# Side-chain substitutions in a nanobody directed at a Streptosporangiaceae regulatory protein

A binding site built mainly from β-strands poses a mixed chemical problem: nonpolar side chains lie beside charged ones, and any polar group that a binder shields from water needs a new partner. The target here, a regulatory protein from Streptosporangiaceae, presents such a site to a nanobody (VHH). Every structure and outcome described is a model prediction rather than an experimental result.

Target sequence: MRTIPIPVDVSMLRISCAKAPRPRLVSKETGEIKRDRDGNPIYEVTLLVEDEAGRMELVKVYVTPEPQIAPGDEVVPVGLAASIWEQAGRWGIAYRARSIIPAGSAGAGVG

Starting nanobody: EVQLLESGGGEVQPGGSLRLSCAASGFTFSSYLMSWYRQAPGKQREWVSVILDGGFTFYAESVKGRFTISRDNAKNTLYLQMSSLRAEDTAVYYCAKIKGFLGSPEPGGPHYWGQGTLVTVKP

Predicted complex (target, then binder):
């Protein structure tokens, strides 16, 4: 069971692509790729997120279509949202973005 | 069992250099992200640098341009080359194995820590 998406404000965060985008798998054994309701492959991206206090987190984010980013790029996840899921007494948070773009393309003043 | 042992700390004058090492065992070193953190007395532990399994590196703004993280996968060893050291770099430095991610079903993070090595930058 998954809750409604809760928007995440990224305006105070410095975010980089930590690992290249890869297709999300249904099964590691078969290699079958997970797809959205329109048949598009869902991609998994690992982001490095740094806050103003100098704390760092690594975040898995799901996105469709494949973002055009590489490890080391500063990025902006557009429409980032978190959902809570629960199954059989276990729970966690899933992150999804509508897109992930290079920070320079968002017109950010990179100093 | 995961084991991390830091070494190379000591006393140094401002502007000086040190190289920290972290000997790792109990896991496939080359498959994991490795990181340095530091903790000054009375302060929260803060992130310093991370090196990815593909070799890309990231640095906290406060150390960028002065510190270099590297790894030797054949020796299962993580390094931190520190230069242009300042009094505010005085801290216990910790090697960390990074595996957990936000969105993981196991809260509490999979960071494994060494015992730390003390770096003191004298006034």
């Amino acid at each position: 069971m998954r809750t409604i998406p809760i928007p995440v404000d990224v305006s105070m965060l410095r975010i980089s692509c930590a690992k290249a985008p890869r297709p999300r798998l249904v099964s590691k054994e078969t290699g079958e790729i997970k797809r959205d309701r329109d048949g598009n492959p869902i991609y998994e991206v690992t982001l490095l997120v740094e806050d103003e206090a100098g704390r760092m987190e690594l975040v898995k984010v799901y996105v469709t279509p494949e973002p055009q980013i590489a490890p080391g790029d500063e990025v902006v996840p557009v429409g980032l949202a978190a959902s809570i899921w629960e199954q059989a007494g276990r729970w966690g948070i899933a992150y999804r973005a509508r897109s992930i773009i290079p920070a320079g393309s968002a017109g950010a003043g990179v100093g | 069992e995961v084991q991390l042992l830091e070494s190379g700390g000591g006393e140094v004058q401002p502007g000086g250099s040190l190289r920290l090492s972290c000997a790792a065992s109990g896991f496939t070193f080359s498959s994991y992200l490795m990181s340095w953190y530091r903790q000054a007395p009375g302060k929260q532990r803060e992130w310093v640098s991370v090196i990815l399994d593909g070799g890309f590196t990231f640095y906290a703004e406060s150390v960028k341009g002065r510190f270099t993280i590297s790894r030797d996968n054949a020796k299962n060893t993580l390094y931190l080359q520190m230069s242009s050291l300042r009094a505010e770099d005085t801290a216990v430095y910790y090697c960390a194995k990074i595996k957990g991610f936000l969105g993981s079903p196991e809260p509490g993070g999979p960071h494994y820590w060494g015992q730390g090595t003390l770096v003191t930058v004298k006034p």

Numbering is sequential along each chain and follows no antibody scheme. Residues belong to the binder unless assigned to the target. Each candidate is compared with the parent sequence, meaning the best design up to that point.

## CDR2 and CDR3 against the target strands

Leu52Asp is predicted to weaken the interaction with the target greatly. In CDR2, Leu52 rests against target Ala18, whereas the aspartate variant cannot be placed reliably on the target. A plausible cause is the cost of burying a carboxylate against a methyl group, and leucine stays.

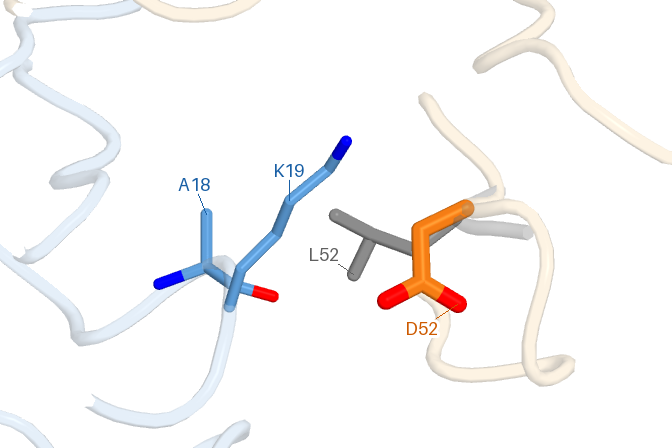
Leu52Asp overlaid on the parent pose, with the old side chain gray, the new one orange, and target Ala18 and Lys19 blue. These views use one predicted model apiece and draw its polar contacts as dashes; the text goes by what most predictions agree on, which may be fewer bonds.

Relative to the parent sequence, Phe101Val makes the nanobody a better predicted binder. The CDR3 phenylalanine contacts target Thr46, Leu58 and Lys60, and valine keeps the latter two while exchanging Thr46 for target Val59. Its compact, β-branched side chain may sit more comfortably along this strand. The candidate becomes the parent sequence.

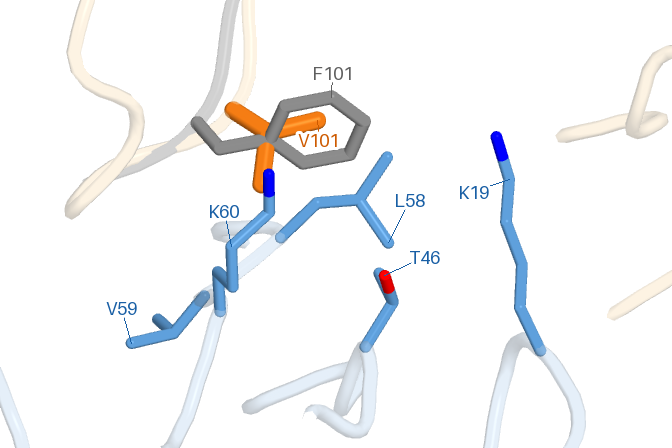
Phe101Val with target Lys19, Thr46, Leu58, Val59 and Lys60.

Following Phe56Asp and Leu102Ile, the modelled complex is less stable. Phe56 lies against target Pro71, which aspartate only grazes. Ile102 preserves the backbone hydrogen bonds to target Leu58 and Lys60 and adds contact with target Tyr95. Lost ring packing is a possible cause, although neither substitution is isolated, and both are dropped.

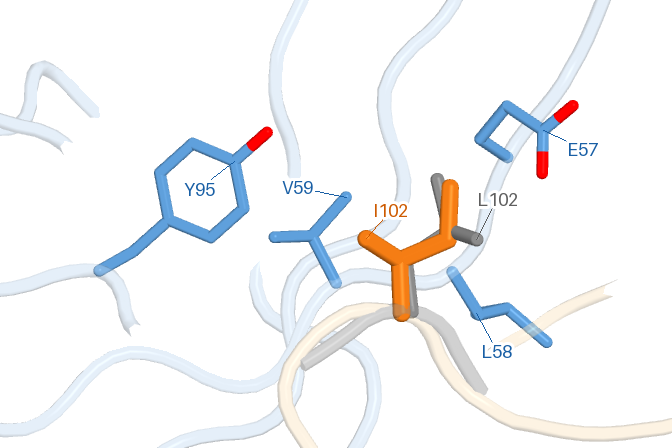
Leu102Ile with target Glu57, Leu58, Val59 and Tyr95.

## The target Lys19 region and the later part of CDR3

In the Gly54Asp and Glu106Gly variant, predicted recognition of the target improves over the parent sequence. Neither position has a steady target contact before or after, so their contacts do not explain the gain. Elsewhere, Leu33 picks up contact with target Leu58. Both substitutions are carried forward.

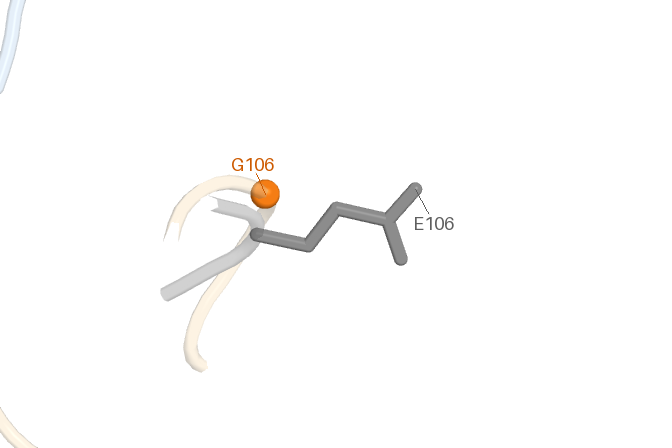
Glu106Gly, with no target residue near enough to draw.

Leu33Asn with Pro107Gly is likely an improvement, according to the model. Asn33 in CDR1 touches target Leu58 as leucine does, and position 107 remains without a lasting partner. Asp54 now forms a salt bridge with target Lys19, which suggests an indirect benefit through loop positioning. The pair enters the parent sequence.

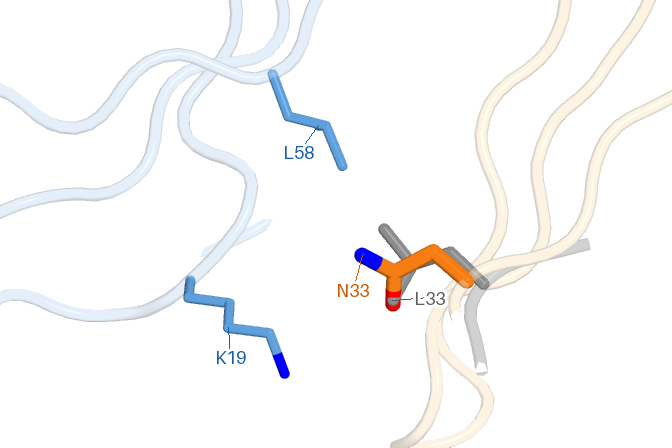
Leu33Asn with target Lys19 and Leu58.

Asp54Arg with Phe58Tyr is expected to weaken the interaction sharply. Arginine removes the salt bridge to target Lys19 and puts a positive charge in that neighborhood. Tyr58 hydrogen-bonds to the backbone of target Cys17 and Ala18 but gives up phenylalanine's packing against target Ser16 and Gly72. Either change could be responsible, and neither is kept.

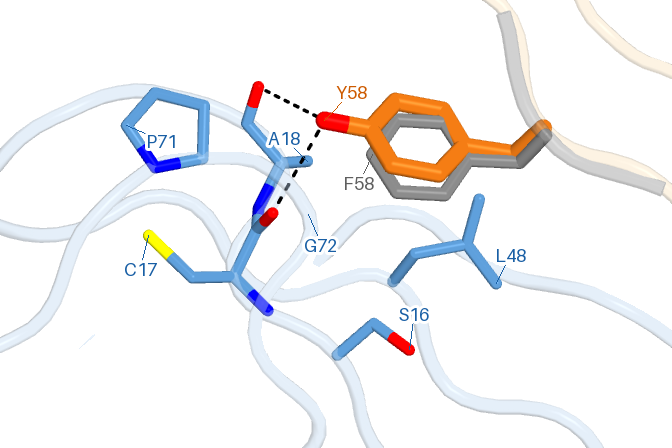
Phe58Tyr with target Ser16, Cys17, Ala18, Leu48, Pro71 and Gly72.

## Around target Leu58 and the CDR3 periphery

Relative to the parent sequence, Leu52Tyr with Leu102Trp gives a far poorer predicted binder. Leu52 fits among target Ala18, Lys19 and Leu58, while Leu102 lies against target Glu57 and Val59. With both enlarged, no dependable bound arrangement emerges, perhaps because one or both rings lack room. The leucines are retained.

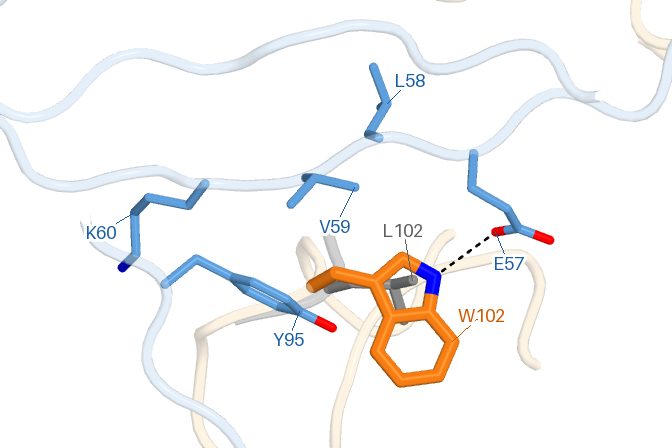
Leu102Trp with target Glu57, Leu58, Val59, Lys60 and Tyr95.

Following Pro110Leu, the computed complex is about equally stable. Neither residue engages the target steadily from this part of CDR3, so the added nonpolar surface apparently finds nothing to cover. The parent sequence is unchanged.

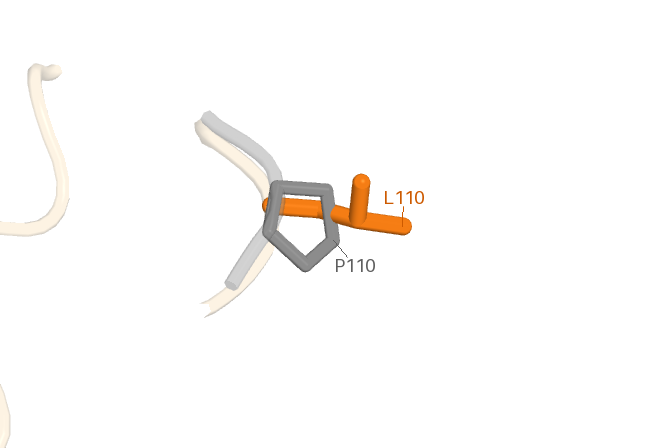
Pro110Leu, with no target residue within drawing range.

In the Asn33Tyr and Leu102Met variant, modelled recognition roughly equals that of the parent sequence. Tyr33 adds contact with target Lys19, and flexible Met102 reaches target Tyr95 while preserving the backbone hydrogen bonds. The extra contacts bring no evident net benefit, and the pair is not adopted.

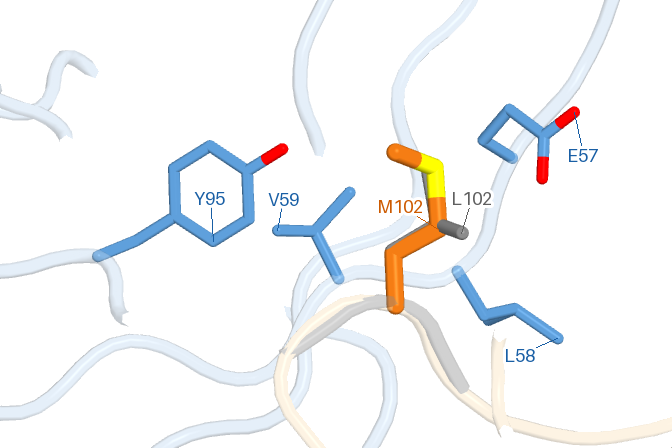
Leu102Met with target Glu57, Leu58, Val59 and Tyr95.

## The target Pro71 loop and Lys60 strand

Phe56Asp with Val101Phe is likely a large setback in predicted binding. Aspartate surrenders the ring's packing against target Pro71 and Gly72. Phe101 touches the same residues as valine, but Leu102 loses its backbone hydrogen bond to target Lys60, suggesting that the ring disturbs strand pairing. New contacts elsewhere, including a backbone bond from Gly103 to target Ile93, do not compensate, and the candidate is set aside.

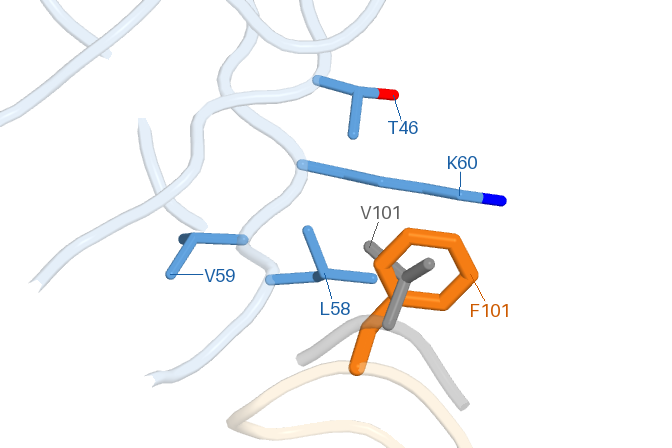
Val101Phe with target Thr46, Leu58, Val59 and Lys60.

Phe56Tyr with Ser104Asp leaves the predicted interaction essentially unaltered. Tyrosine keeps contact with target Pro71 but not Gly72, and Asp104 replaces serine's hydrogen bond to target Lys60 with a salt bridge. The cost of stripping water from the charges may offset their attraction. The parent sequence stands.

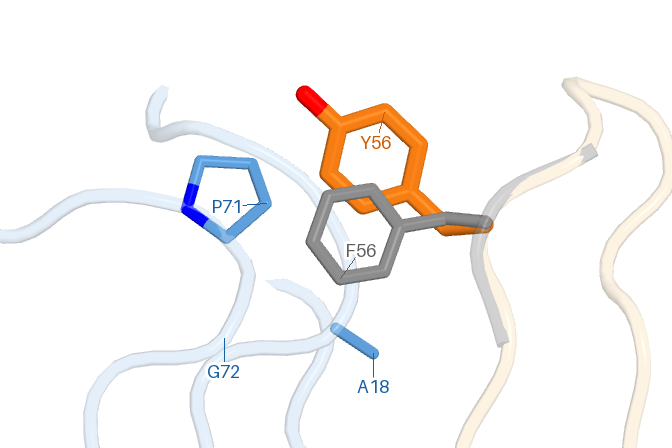
Phe56Tyr with target Ala18, Pro71 and Gly72.

Compared with the parent sequence, Asn33Val with Gly103Tyr yields a poorer binder in the model. Val33 still meets target Leu58. Gly103 lightly brushes target Lys60, Tyr62, Ile93 and Tyr95, whereas tyrosine only skims target Trp85. Val101 and Leu102 each lose a contact, consistent with a displaced CDR3, and the Asp54 salt bridge disappears. Neither substitution is kept.

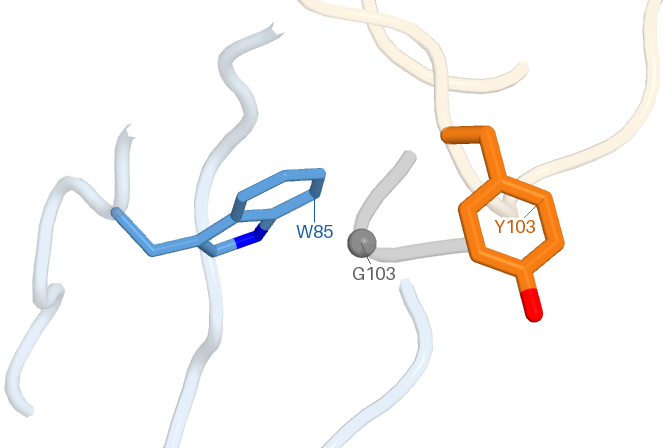
Gly103Tyr near target Trp85, with the parent overlaid on the new pose.

Following Leu52Trp and Leu102Ile, the complex is predicted to be much less stable. Trp52 retains leucine's partners and adds a hydrogen bond to the backbone of target Ala18, while Ile102 again reaches target Tyr95. Asn33 loses contact with target Leu58, but the contacts alone hardly explain so large a decline. Crowding by the indole is one possibility, and the pair is discarded.

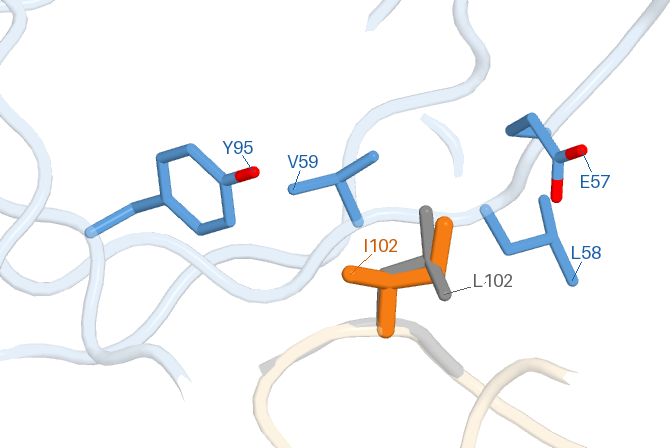
Leu102Ile beside target Glu57, Leu58, Val59 and Tyr95.

In the Asn33Tyr and Val101His variant, computed recognition is poorer than in the parent sequence. Tyr33 again reaches target Lys19 and His101 keeps valine's partners, yet target Lys60 loses its hydrogen bonds to Ser104 and the Leu102 backbone. The resemblance to the Val101Phe candidate suggests that a ring at 101 interferes with strand pairing. Asn33 and Val101 stay.

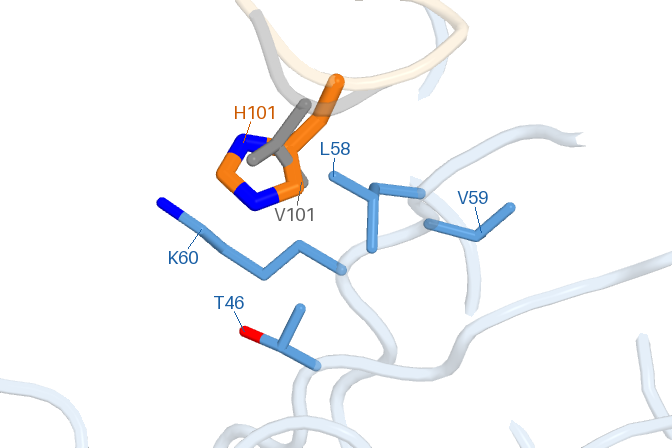
Val101His with target Thr46, Leu58, Val59 and Lys60.

Phe56Lys with Gly100Leu is likely neutral for predicted binding. Lysine maintains contact with target Pro71, presumably through its methylene groups. Gly100 grazes target Leu58, whereas Leu100 finds no steady partner. Added packing by Leu102 and a Gly103 backbone bond to target Ile93 may balance losses that include the Asp54 salt bridge. The parent sequence is retained.

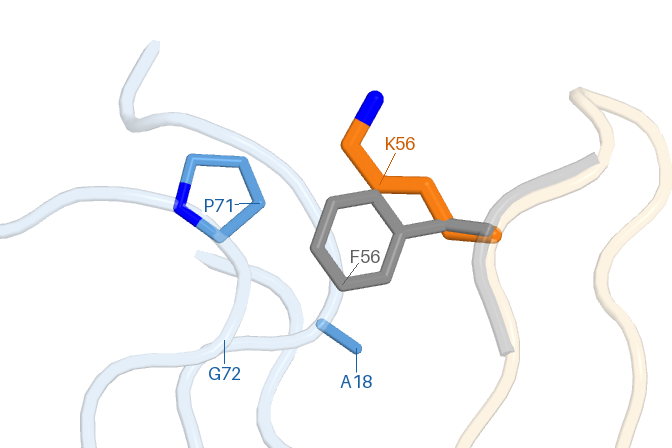
Phe56Lys with target Ala18, Pro71 and Gly72.

Phe56Val with Val101Gln is computed to leave the interaction about as strong as before. Val56 only brushes target Ala18, and Gln101 holds none of valine's contacts. Leu102 shifts its packing to target Leu58 and Lys60 and loses one backbone bond, while Gly103 gains one to target Ile93. This rearrangement may compensate, but the candidate is not carried forward.

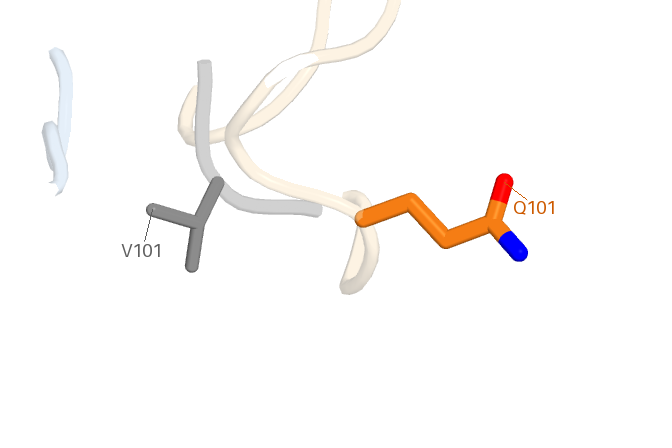
Val101Gln, with the parent overlaid on the new pose and no target residue close enough to draw.

Relative to the parent sequence, Phe56Ala with Gly103Tyr makes a poorer predicted binder. Neither new residue contacts the target steadily, so the packing of position 56 against target Pro71 and Gly72 is gone. The Asp54 salt bridge and Leu102's contact with target Val59 also lapse. Both a shortened side chain and a distorted loop may contribute, and the pair is dropped.

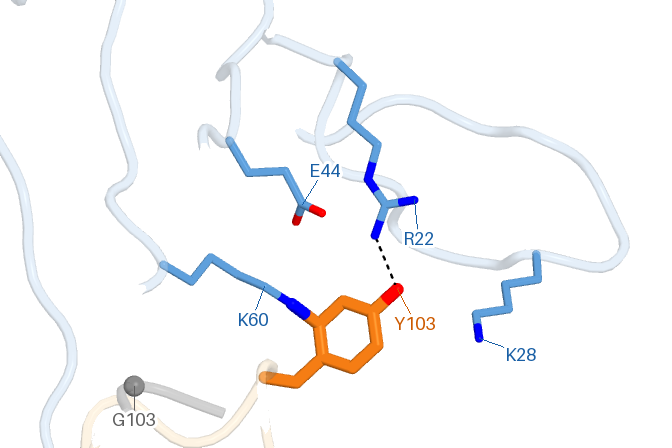
Gly103Tyr with target Arg22, Lys28, Glu44 and Lys60, the parent overlaid on the new pose.

## The surfaces around target Thr46 and Leu48

Following Val101Ile, the modelled complex is about as stable as before. Isoleucine preserves β-branching and valine's contacts, and also reaches target Thr46. The site appears to accept the extra carbon without rewarding it, so valine stays.

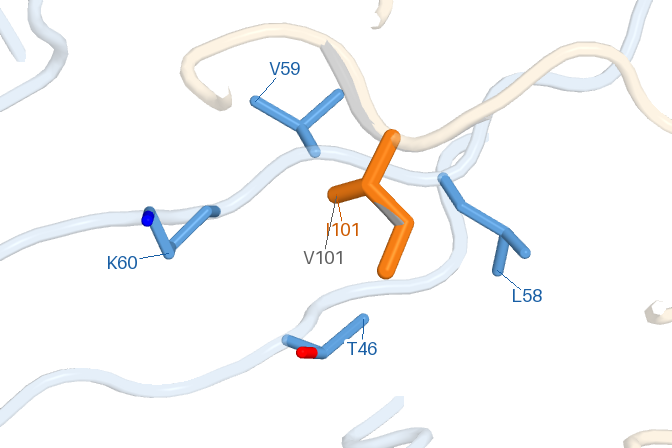
Val101Ile with target Thr46, Leu58, Val59 and Lys60.

In the Phe58Trp and Leu102Val variant, predicted recognition is poorer than in the parent sequence. Trp58 gains a hydrogen bond to target Ser16 but loses contact with target Ala18. The shorter Val102 retains both backbone bonds but no longer reaches target Glu57. Reduced packing at either site could account for the decline, and neither change is adopted.

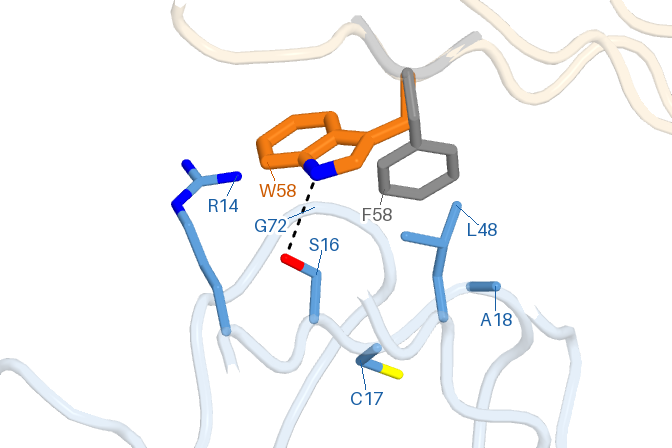
Phe58Trp with target Arg14, Ser16, Cys17, Ala18, Leu48 and Gly72.

## The interface as a whole

The best design carries Leu33Asn, Gly54Asp, Phe101Val, Glu106Gly and Pro107Gly. It is predicted to bind far better than the starting nanobody, and its interface is modelled with confidence.

Final nanobody: EVQLLESGGGEVQPGGSLRLSCAASGFTFSSYNMSWYRQAPGKQREWVSVILDDGFTFYAESVKGRFTISRDNAKNTLYLQMSSLRAEDTAVYYCAKIKGVLGSPGGGGPHYWGQGTLVTVKP

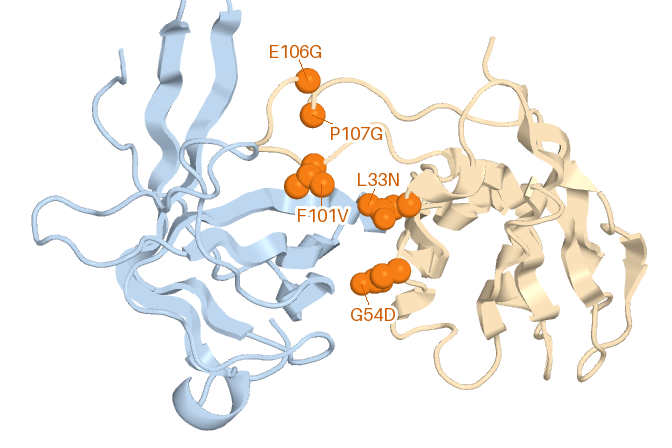
The final complex, with the target pale blue, the binder pale orange and side chains that differ from the start as orange spheres.

In CDR2, the predictions favor closely fitted nonpolar side chains: leucine at 52 against target Ala18, Lys19 and Leu58, and phenylalanine at 58 over target Ser16, Ala18, Leu48 and Gly72. Asp53 and Asp54 pair with target Lys19. Phe56 covers target Pro71 and Gly72, although candidates with tyrosine, lysine or valine there hold level. From the framework, Trp47 covers target Leu48, Glu50 and Met56, and Glu61 pairs with target Arg14.

In CDR3, they favor valine or isoleucine at 101, beside a Leu102 whose backbone bonds to target Leu58 and Lys60. The preferred loop has glycine at 103, 106 and 107, although none of these is tested alone.

The predictions argue most directly against aspartate at 52 and phenylalanine at 101. Paired substitutions also count, less conclusively, against large aromatics at 52, arginine at 54, aspartate or alanine at 56, tyrosine or tryptophan at 58, histidine at 101 and tyrosine at 103. Overall, the models favor close fit and complementary charge over added bulk, even when the larger side chain makes a new hydrogen bond.